# Substitutions in a nanobody facing a helix and strand of LPTSP4_07700

The site considered here, on the nucleoid-associated protein LPTSP4_07700 from Leptospira, poses a mixed chemical problem. One side is a helix carrying charged K82, E86 and K93 alongside small S85, A89, G90 and A97. The other is a strand segment, N34 to V36, preceded by L33, where greasy side chains sit beside exposed backbone polar groups. A binder has to satisfy charge, fill shallow greasy patches and meet the strand's backbone all at once.

The binder is a nanobody. Its three variable loops are CDR1, CDR2 and CDR3, and residues are numbered sequentially along each chain as shown. No binding has been measured: the structures, and every effect described below, are computed.

Target sequence: MFGGAGGNKFEMLKQMKKMRSQVKTMEKELANLNFVGISKNKLLSITLDGKFQMKSIQIEDELLEKKDKIVLEKSIQEAYAKALSEAQAGAAKQMQAMGGFPGLGM

Starting nanobody: QVQLVESGGGLVQSGDSLRLSCTASGRIFSIASMGWYRQAPGKRRELVADISSEGSTIYADSVKGRFTISRDNTKDTVYLQMNSLKPEDTAVYYCNAYDSEGSVDYWGKGTQVTVSS

Co-folded model of the target and the binder:
Amino acid sequence: MFGGAGGNKFEMLKQMKKMRSQVKTMEKELANLNFVGISKNKLLSITLDGKFQMKSIQIEDELLEKKDKIVLEKSIQEAYAKALSEAQAGAAKQMQAMGGFPGLGM
Amino acid sequence: QVQLVESGGGLVQSGDSLRLSCTASGRIFSIASMGWYRQAPGKRRELVADISSEGSTIYADSVKGRFTISRDNTKDTVYLQMNSLKPEDTAVYYCNAYDSEGSVDYWGKGTQVTVSS
Repeated sequence: MFGGAGGNKFEMLKQMKKMRSQVKTMEKELANLNFVGISKNKLLSITLDGKFQMKSIQIEDELLEKKDKIVLEKSIQEAYAKALSEAQAGAAKQMQAMGGFPGLGM
Repeated sequence: QVQLVESGGGLVQSGDSLRLSCTASGRIFSIASMGWYRQAPGKRRELVADISSEGSTIYADSVKGRFTISRDNTKDTVYLQMNSLKPEDTAVYYCNAYDSEGSVDYWGKGTQVTVSS
């Protein structure tokens, strides 16, 4: 991917700038994706983006009314694990959709 | 085990539309995303479109604006509406489902789409 067949410094710099622009576009696309994980009891959900940043957490009142710290902590762990699994797969798909990174799309 | 059955492929002319569908059966309760890949002769299989359980969509640049992916969770079915088809869209189209608990992909057997000029 790096270095141009044109054989001069201007063409190589042009290709490097294009790659930098493609990386910036990919980061924006990843940030716009939503991946949701829901706890087994279905009372807590976590949404991550394609950069694995948490966008939201939703907790049903029923979960809070249990007043059970252990159940709450387990629900968070379950929802996060599922959201992360989906986000990791989705991020890989987004990279493939844009032609992949140099070195990944071999 | 998840089984995926594609349908809707065929022979069409440049500029035509075609709709693919894929229905999942088996242990589908852990399926997070569903999508479509394609493989033309002599080329590597490439992602066409994907839709997450929440409805986030991903499209290959080559199909953006022409193809639309959608999902009916009540029927465990994913659709690919393909408009403005071009000869370069000719390929075998494979349905894909991602199982988030097993971290594994399931694949259909594929359906042929042929676009003549």

In the starting model, CDR2 spans both elements: D50 forms a salt bridge with target K93, I58 packs between L33 and the helix, and S52 and S56 hydrogen-bond to the backbone of N34. In CDR3, Y98 meets S85 and A89, while E101 pairs with K82. In CDR1, A32 packs on E86 and S33 hydrogen-bonds to K93. The starting design is the first incumbent, and each round is compared with the incumbent of the moment.

## CDR1 beside E86 and K93

Round 1 makes one substitution in CDR1, A32→G. It is predicted to improve binding, and G32 joins the incumbent. A32 packs on target E86, whereas G32 scarcely reaches it. In exchange, the backbone of neighboring S33 hydrogen-bonds to E86, and Y98 now packs on E86 as well. Removing the methyl group probably gives these neighbors room to approach.

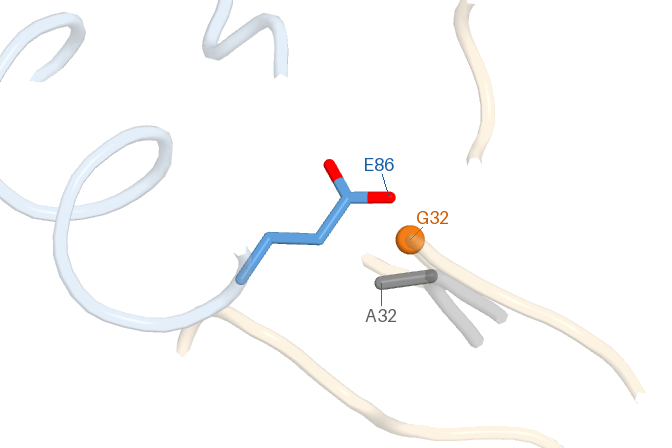
A32→G in close-up, with the old side chain in gray, the new one in orange and target residue E86 in blue. Each close-up shows one of several predicted models, with close polar atoms joined by dashes; only those that persist from model to model count as bonds in the text.

Round 2 combines S33→K in CDR1 with N96→L and E101→W in CDR3. The trio ranks far worse in silico, so the incumbent stands. In it, S33 hydrogen-bonds to both E86 and K93, N96 lies at the edge of K93, and E101 forms a salt bridge with K40 while packing on K82. The variant's placement on the target is not modelled reliably, so its new contacts cannot be read. A likely factor is charge: the trio adds a lysine near K93 and removes an acid that faces two lysines. The three effects cannot be separated.

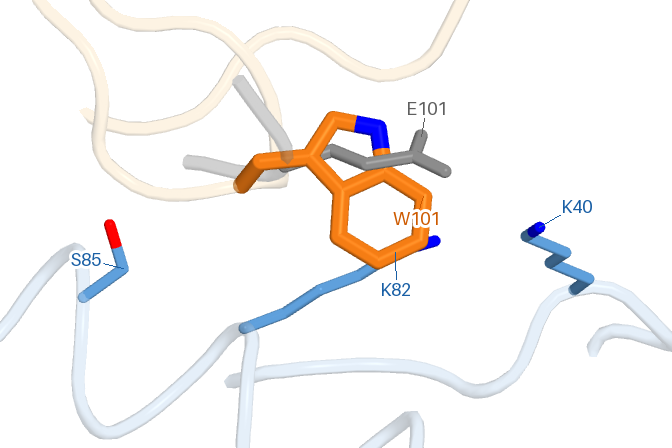
E101→W, with the variant laid onto the earlier design's pose, near target residues K40, K82 and S85.

## The strand edge and the CDR3 tyrosine

Round 3 tests E54→D in CDR2, and computed binding goes down. The incumbent keeps E54. The glutamate packs on target N34, and the aspartate packs on both N34 and V36, so the listed contacts do not account for the drop. Both residues are acidic; only the length of the side chain differs.

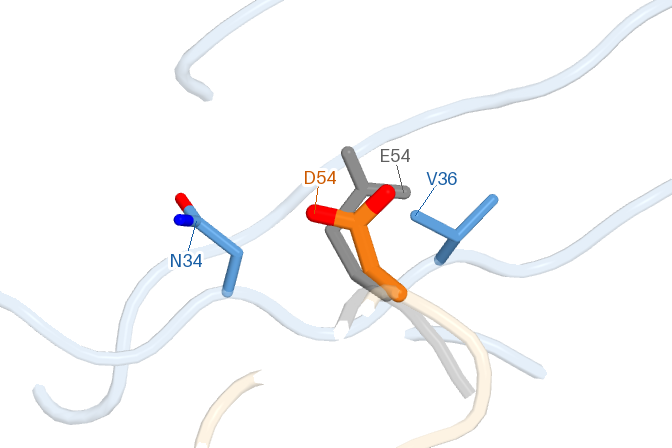
E54→D in close-up, beside target residues N34 and V36.

Round 4 changes CDR3 through Y98→K, which is expected to hurt binding badly. Y98 stays. Its side chain hydrogen-bonds to S85 and packs on S85, E86 and A89, covering a good stretch of the helix. With lysine, the model no longer settles on a trustworthy placement. Lysine could in principle attract E86, but it lacks the broad aromatic face that tyrosine offers, which probably matters more here.

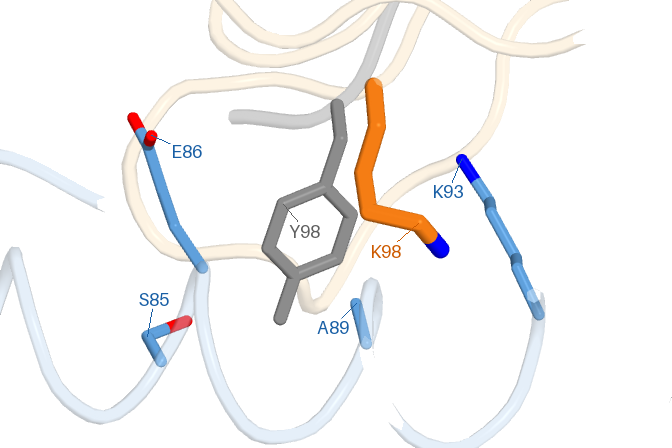
Y98→K in close-up, with target residues S85, E86, A89 and K93.

Round 5 pairs two CDR2 substitutions, S53→R and I58→T. Together they underperform the incumbent in silico by a wide margin and are dropped. S53 hydrogen-bonds to E86 through both its backbone and its side chain, while I58 packs on L33, K93 and Q94. The variant's pose is too uncertain to show what replaces these contacts. Threonine is smaller and more polar than isoleucine, so weaker greasy packing is a reasonable suspicion, but the pair does not reveal how much R53 contributes.

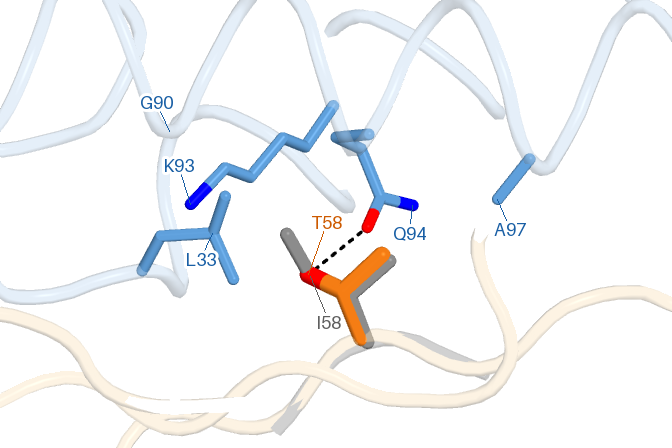
I58→T in close-up, with target residues L33, G90, K93, Q94 and A97.

## Both long loops, from N34 to E86

Round 6 brings together S52→T in CDR2 with S100→G and G102→Y in CDR3. The set outperforms the incumbent in silico, and all three substitutions are carried forward. T52 keeps both roles of S52, a side-chain hydrogen bond to the backbone of N34 and packing on F35. At position 100, packing on K82 disappears, but the backbone now hydrogen-bonds to E86 as well as S85. Y102, like G102, has no steady contact with the target, and E101 loses its packing on K82. The extra backbone bond may help, though no single member of the set can claim the gain.

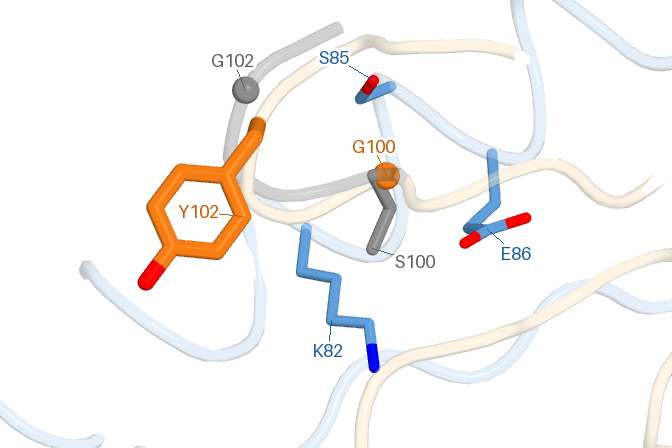
S100→G and G102→Y in close-up, with target residues K82, S85 and E86.

Round 7 replaces a small polar residue in CDR2 with a greasy one, S56→I. Predicted binding falls sharply, and S56 is retained. The serine packs on L33 and hydrogen-bonds to the backbone of N34; the isoleucine only grazes both residues. T52 also loses its hydrogen bond to the N34 backbone, while framework residue L47 gains packing on Q96. Isoleucine cannot hydrogen-bond through its side chain, which fits the loss at N34.

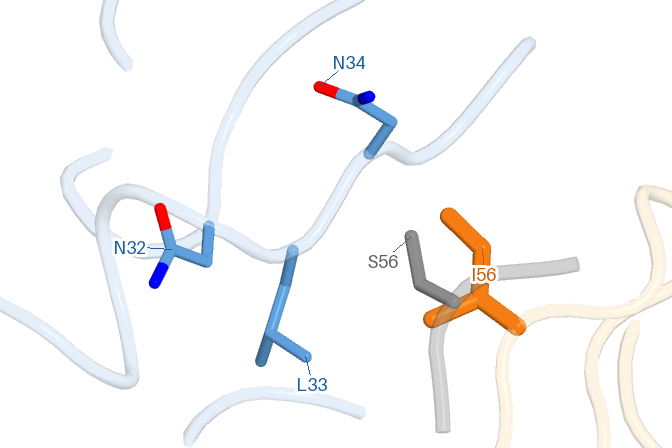
S56→I in close-up, with target residues N32, L33 and N34.

Round 8 joins D50→E and Y59→H, both in CDR2. The pair ranks worse, so neither enters the incumbent. Yet E50 preserves the salt bridge with K93 and the packing on it, and H59 skims A97 just as Y59 does. The contacts therefore leave the decline unexplained. The longer acid may sit less comfortably against K93, but the histidine could equally be responsible.

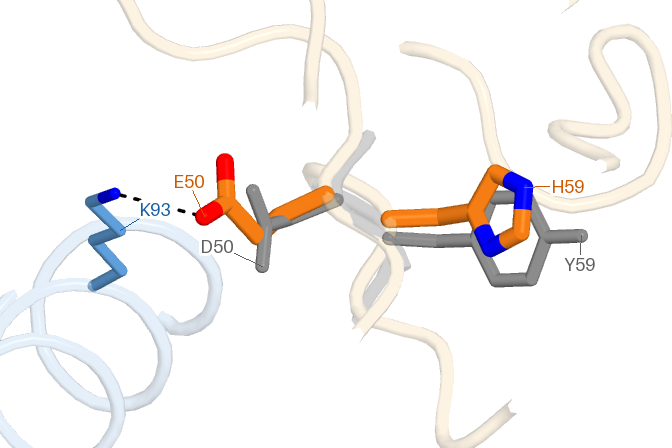
D50→E and Y59→H in close-up, with target residue K93.

Round 9 places two threonines in CDR3, Y98→T and D99→T. A large loss of binding is predicted, and the incumbent remains unchanged. Y98 hydrogen-bonds to S85 and packs on E86 and A89, whereas D99 makes only slight contact with E86. The altered loop has no dependable placement in the model. Threonine retains a hydroxyl but not the aromatic ring, so the missing ring is the likelier problem at position 98; the share due to D99→T is unknown.

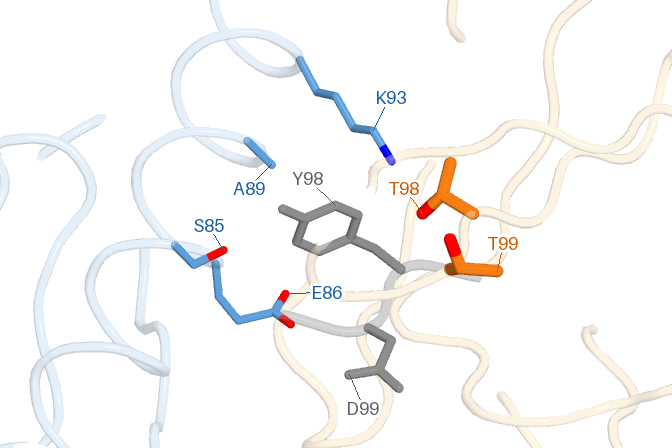
Y98→T and D99→T in close-up, with target residues S85, E86, A89 and K93.

## CDR1 position 32 and the middle of CDR2

Round 10 returns to CDR1 with G32→A, restoring the starting residue. It ranks far worse in silico, and glycine stays. A32 itself packs on E86, where G32 makes little contact. However, Y98 stops packing on E86, and the backbone of G100 loses its hydrogen bond to the same residue. As in the first round, the alanine's own contact seems to come at the expense of its neighbors.

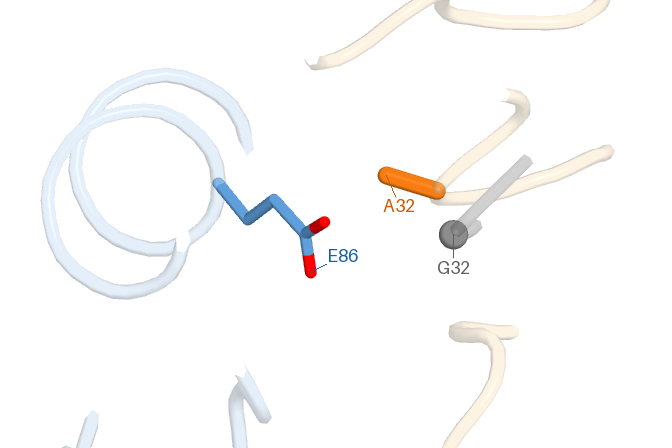
G32→A in close-up, with target residue E86.

Round 11 alters CDR2 twice, with E54→L and I58→S. The combination is predicted to impair binding severely, and both old residues are kept. E54 packs on N34 and V36, and I58 on L33, K93 and Q94. No reliable pose emerges for the variant. Serine is much smaller and more polar than isoleucine, so lost packing at position 58 is a plausible cause, but L54 is not tested separately.

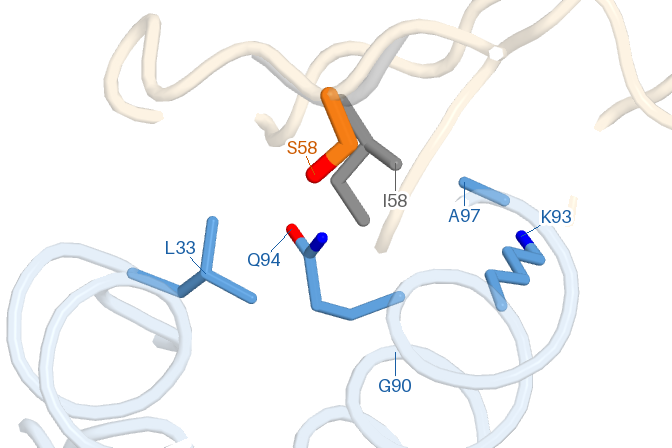
I58→S, with the variant laid onto the earlier design's pose, near target residues L33, G90, K93, Q94 and A97.

Round 12 combines T52→A and I58→Q in CDR2 with S103→Y in CDR3. Computed binding goes down, leaving the incumbent in place. The nanobody also adopts a different pose. A52 loses the hydrogen bond to the N34 backbone and the packing on F35, touching V36 only lightly. Q58 trades its predecessor's packing on L33, K93 and Q94 for packing on N34 and a hydrogen bond to that residue's backbone. Y103 packs on S85, where S103 hydrogen-bonds to it. Because the whole pose shifts, the loss cannot be assigned to one residue.

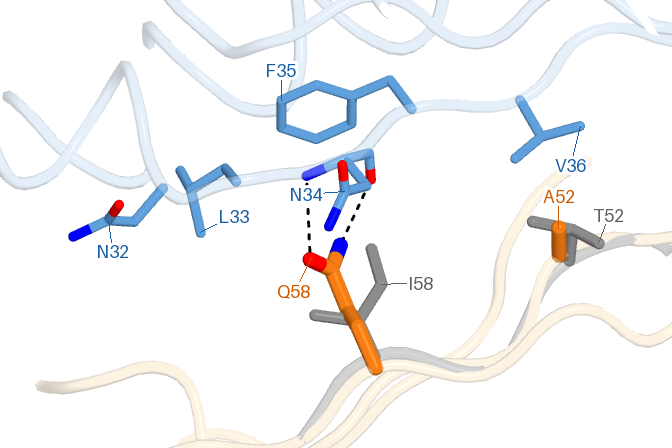
I58→Q and T52→A, with the old binder laid onto the new pose, near target residues N32, L33, N34, F35 and V36.

## CDR3 and CDR1 around E86

Round 13 substitutes D99→G in CDR3 and underperforms in silico; D99 remains. Neither residue does much directly: D99 brushes E86, and G99 brushes K82 and E86. The clearer change is next door, where the backbone of G100 gives up its hydrogen bonds to S85 and E86 and makes one to K82. Glycine is more flexible than aspartate, which may let this stretch of the loop drift.

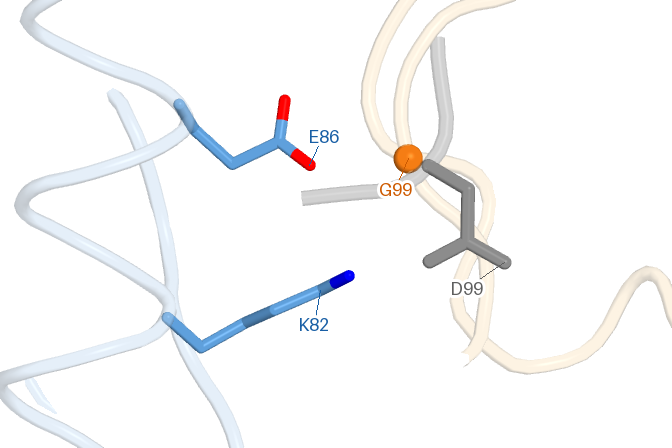
D99→G in close-up, with target residues K82 and E86.

Round 14 enlarges a CDR1 side chain through S33→Y. The predicted effect is strongly unfavorable, and the incumbent retains S33. That serine touches E86 and K93 only lightly, so little direct contact is at stake. The tyrosine variant has no convincing placement on the target. Its much larger side chain may simply not fit between the nanobody and the helix.

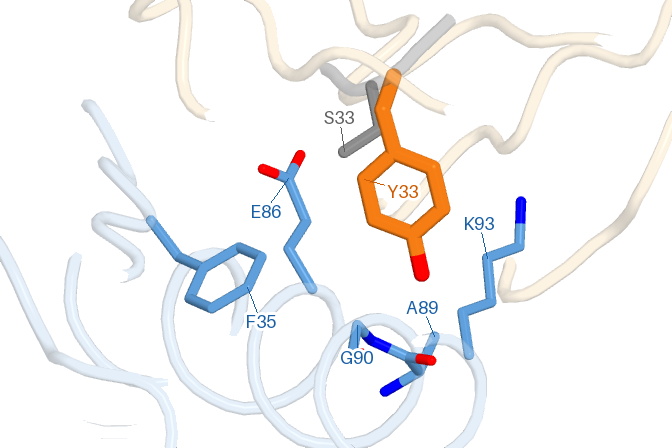
S33→Y in close-up, with target residues F35, E86, A89, G90 and K93.

Round 15 couples Y59→F in CDR2 with G100→R in CDR3. It ranks worse, and neither substitution is adopted. This happens despite an apparently richer interface: R100 forms a salt bridge with E86, packs on it and hydrogen-bonds to the backbone of V36, while its own backbone still bonds to S85. S53 regains hydrogen bonds to E86, and N96 gains one to K93. F59, like Y59, only skims A97. The contacts do not explain the result; a cost of holding the long, charged arginine in place is one possibility.

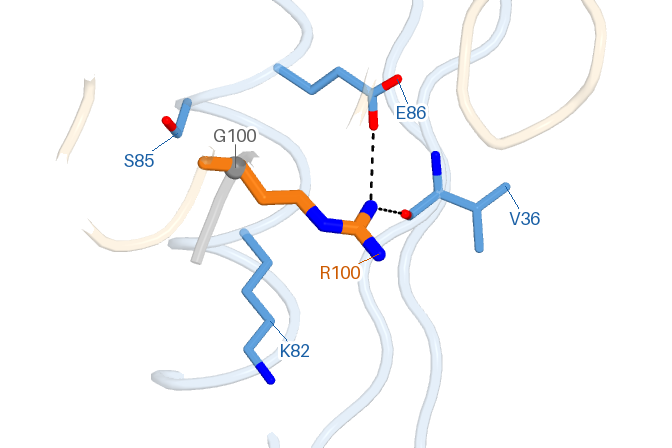
G100→R in close-up, with target residues V36, K82, S85 and E86.

## CDR2 from L33 to V36, and position 100

Round 16 exchanges one greasy CDR2 residue for another, I58→L. Binding is predicted to suffer greatly, so I58 stays. Leucine still packs on K93 and Q94 but loses the packing on L33. The two side chains have the same size and similar polarity, which suggests that shape matters at this spot.

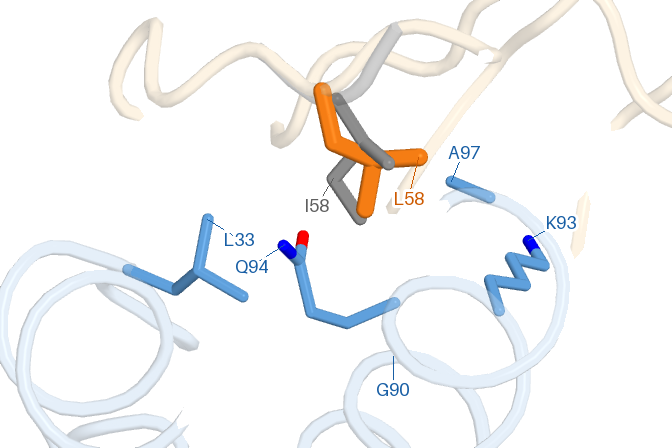
I58→L in close-up, with target residues L33, G90, K93, Q94 and A97.

Round 17 makes two CDR2 substitutions, E54→V and Y59→P. They are expected to help, and both enter the incumbent. V54 packs on N34 and V36, as E54 does, and P59 keeps the same faint contact with A97. Nearby, I58 gains packing on G90. An uncharged, greasy valine probably suits V36 better than a glutamate does, but the proline may also contribute.

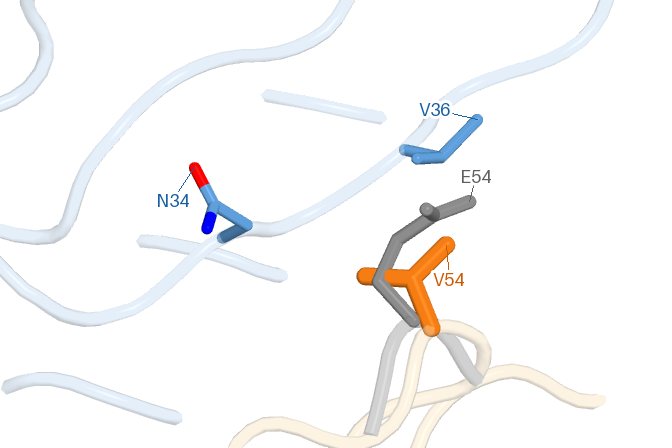
E54→V in close-up, with target residues N34 and V36.

Round 18 trims a CDR2 side chain with S56→A. Computed binding drops steeply, and the serine is kept. S56 packs on L33 and hydrogen-bonds to the backbone of N34, while the alanine variant yields no pose worth trusting. Alanine is small like serine but lacks the hydroxyl, so the lost hydrogen bond is the natural suspect.

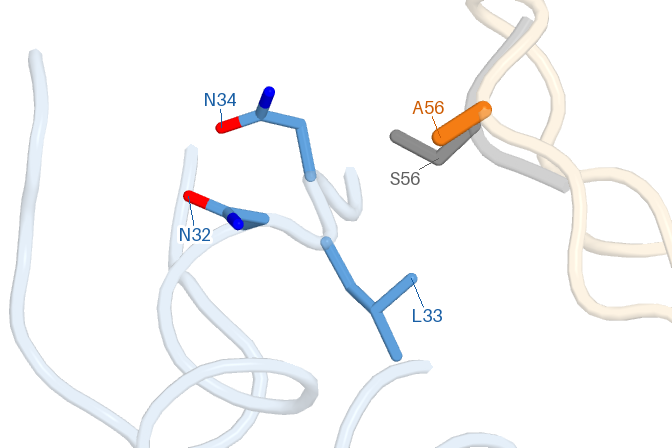
S56→A, with the variant laid onto the earlier design's pose, near target residues N32, L33 and N34.

Round 19 introduces two asparagines, S53→N in CDR2 and G100→N in CDR3. The pair ranks far worse, and the incumbent holds. New contacts do appear: N53 hydrogen-bonds to the backbone of V36, N100 hydrogen-bonds to E86 and packs on it, S33 hydrogen-bonds to K93, and E101 forms a salt bridge with K82. Against that, the backbone of G100 no longer bonds to S85 and E86, and the backbone of S30 loses its bond to K82. The lost backbone bonds may outweigh the additions, but the pair leaves the cause open.

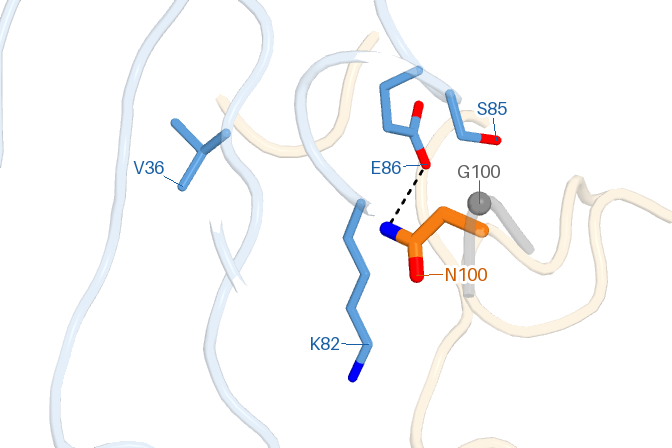
G100→N in close-up, with target residues V36, K82, S85 and E86.

## The best design

The best design is the incumbent from round 17. It carries A32→G, S52→T, E54→V, Y59→P, S100→G and G102→Y, and is predicted to bind far better than the starting nanobody. Its modelled pose is a confident one, though whether it binds in reality is unknown.

Final nanobody: QVQLVESGGGLVQSGDSLRLSCTASGRIFSIGSMGWYRQAPGKRRELVADITSVGSTIPADSVKGRFTISRDNTKDTVYLQMNSLKPEDTAVYYCNAYDGEYSVDYWGKGTQVTVSS

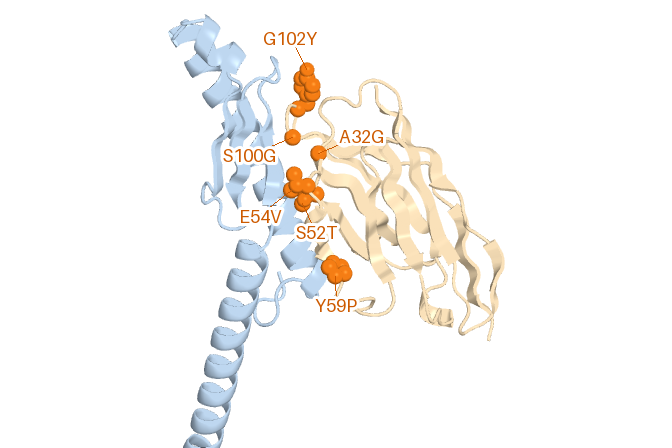
The whole final complex, with the target in pale blue, the binder in pale orange and the side chains that differ from the start as orange spheres.

## What this target wants from a binder

The predictions favor a compact, well-matched surface over a maximum number of contacts. Next to E86, position 32 favors glycine, a preference seen in both directions of the swap. Position 33 favors a small serine: tyrosine alone fares far worse, as does lysine within a trio. Y98 appears to need its aromatic ring along S85, E86 and A89, since lysine alone, and threonine alongside another change, both rank far worse.

Over the strand, S56 should stay small and able to hydrogen-bond to the N34 backbone; neither isoleucine nor alanine substitutes for it. I58 needs a greasy side chain of the right shape against L33, K93 and Q94. Even leucine falls well short, and the more polar replacements all lose, though always in company. T52 also serves the N34 backbone and F35, and valine at 54 seems to suit V36, but both arrived with other substitutions.

For the lysines, acids are the sensible partners: D50 for K93, and E101 for K40 or K82. The evidence against glutamate at 50 and tryptophan at 101 comes only from combinations. In CDR3, D99 is better kept than replaced by glycine, and glycine at 100 is favored more tentatively, because its backbone can bond to S85 and E86.

What the predictions advise against is bulk or positive charge beside K93, loss of the hydroxyl at 56, and reshaping of the greasy contact at 58. They also caution against chasing contacts for their own sake: arginine and asparagine at 100 each came with new bonds to the target, and both combinations ranked worse.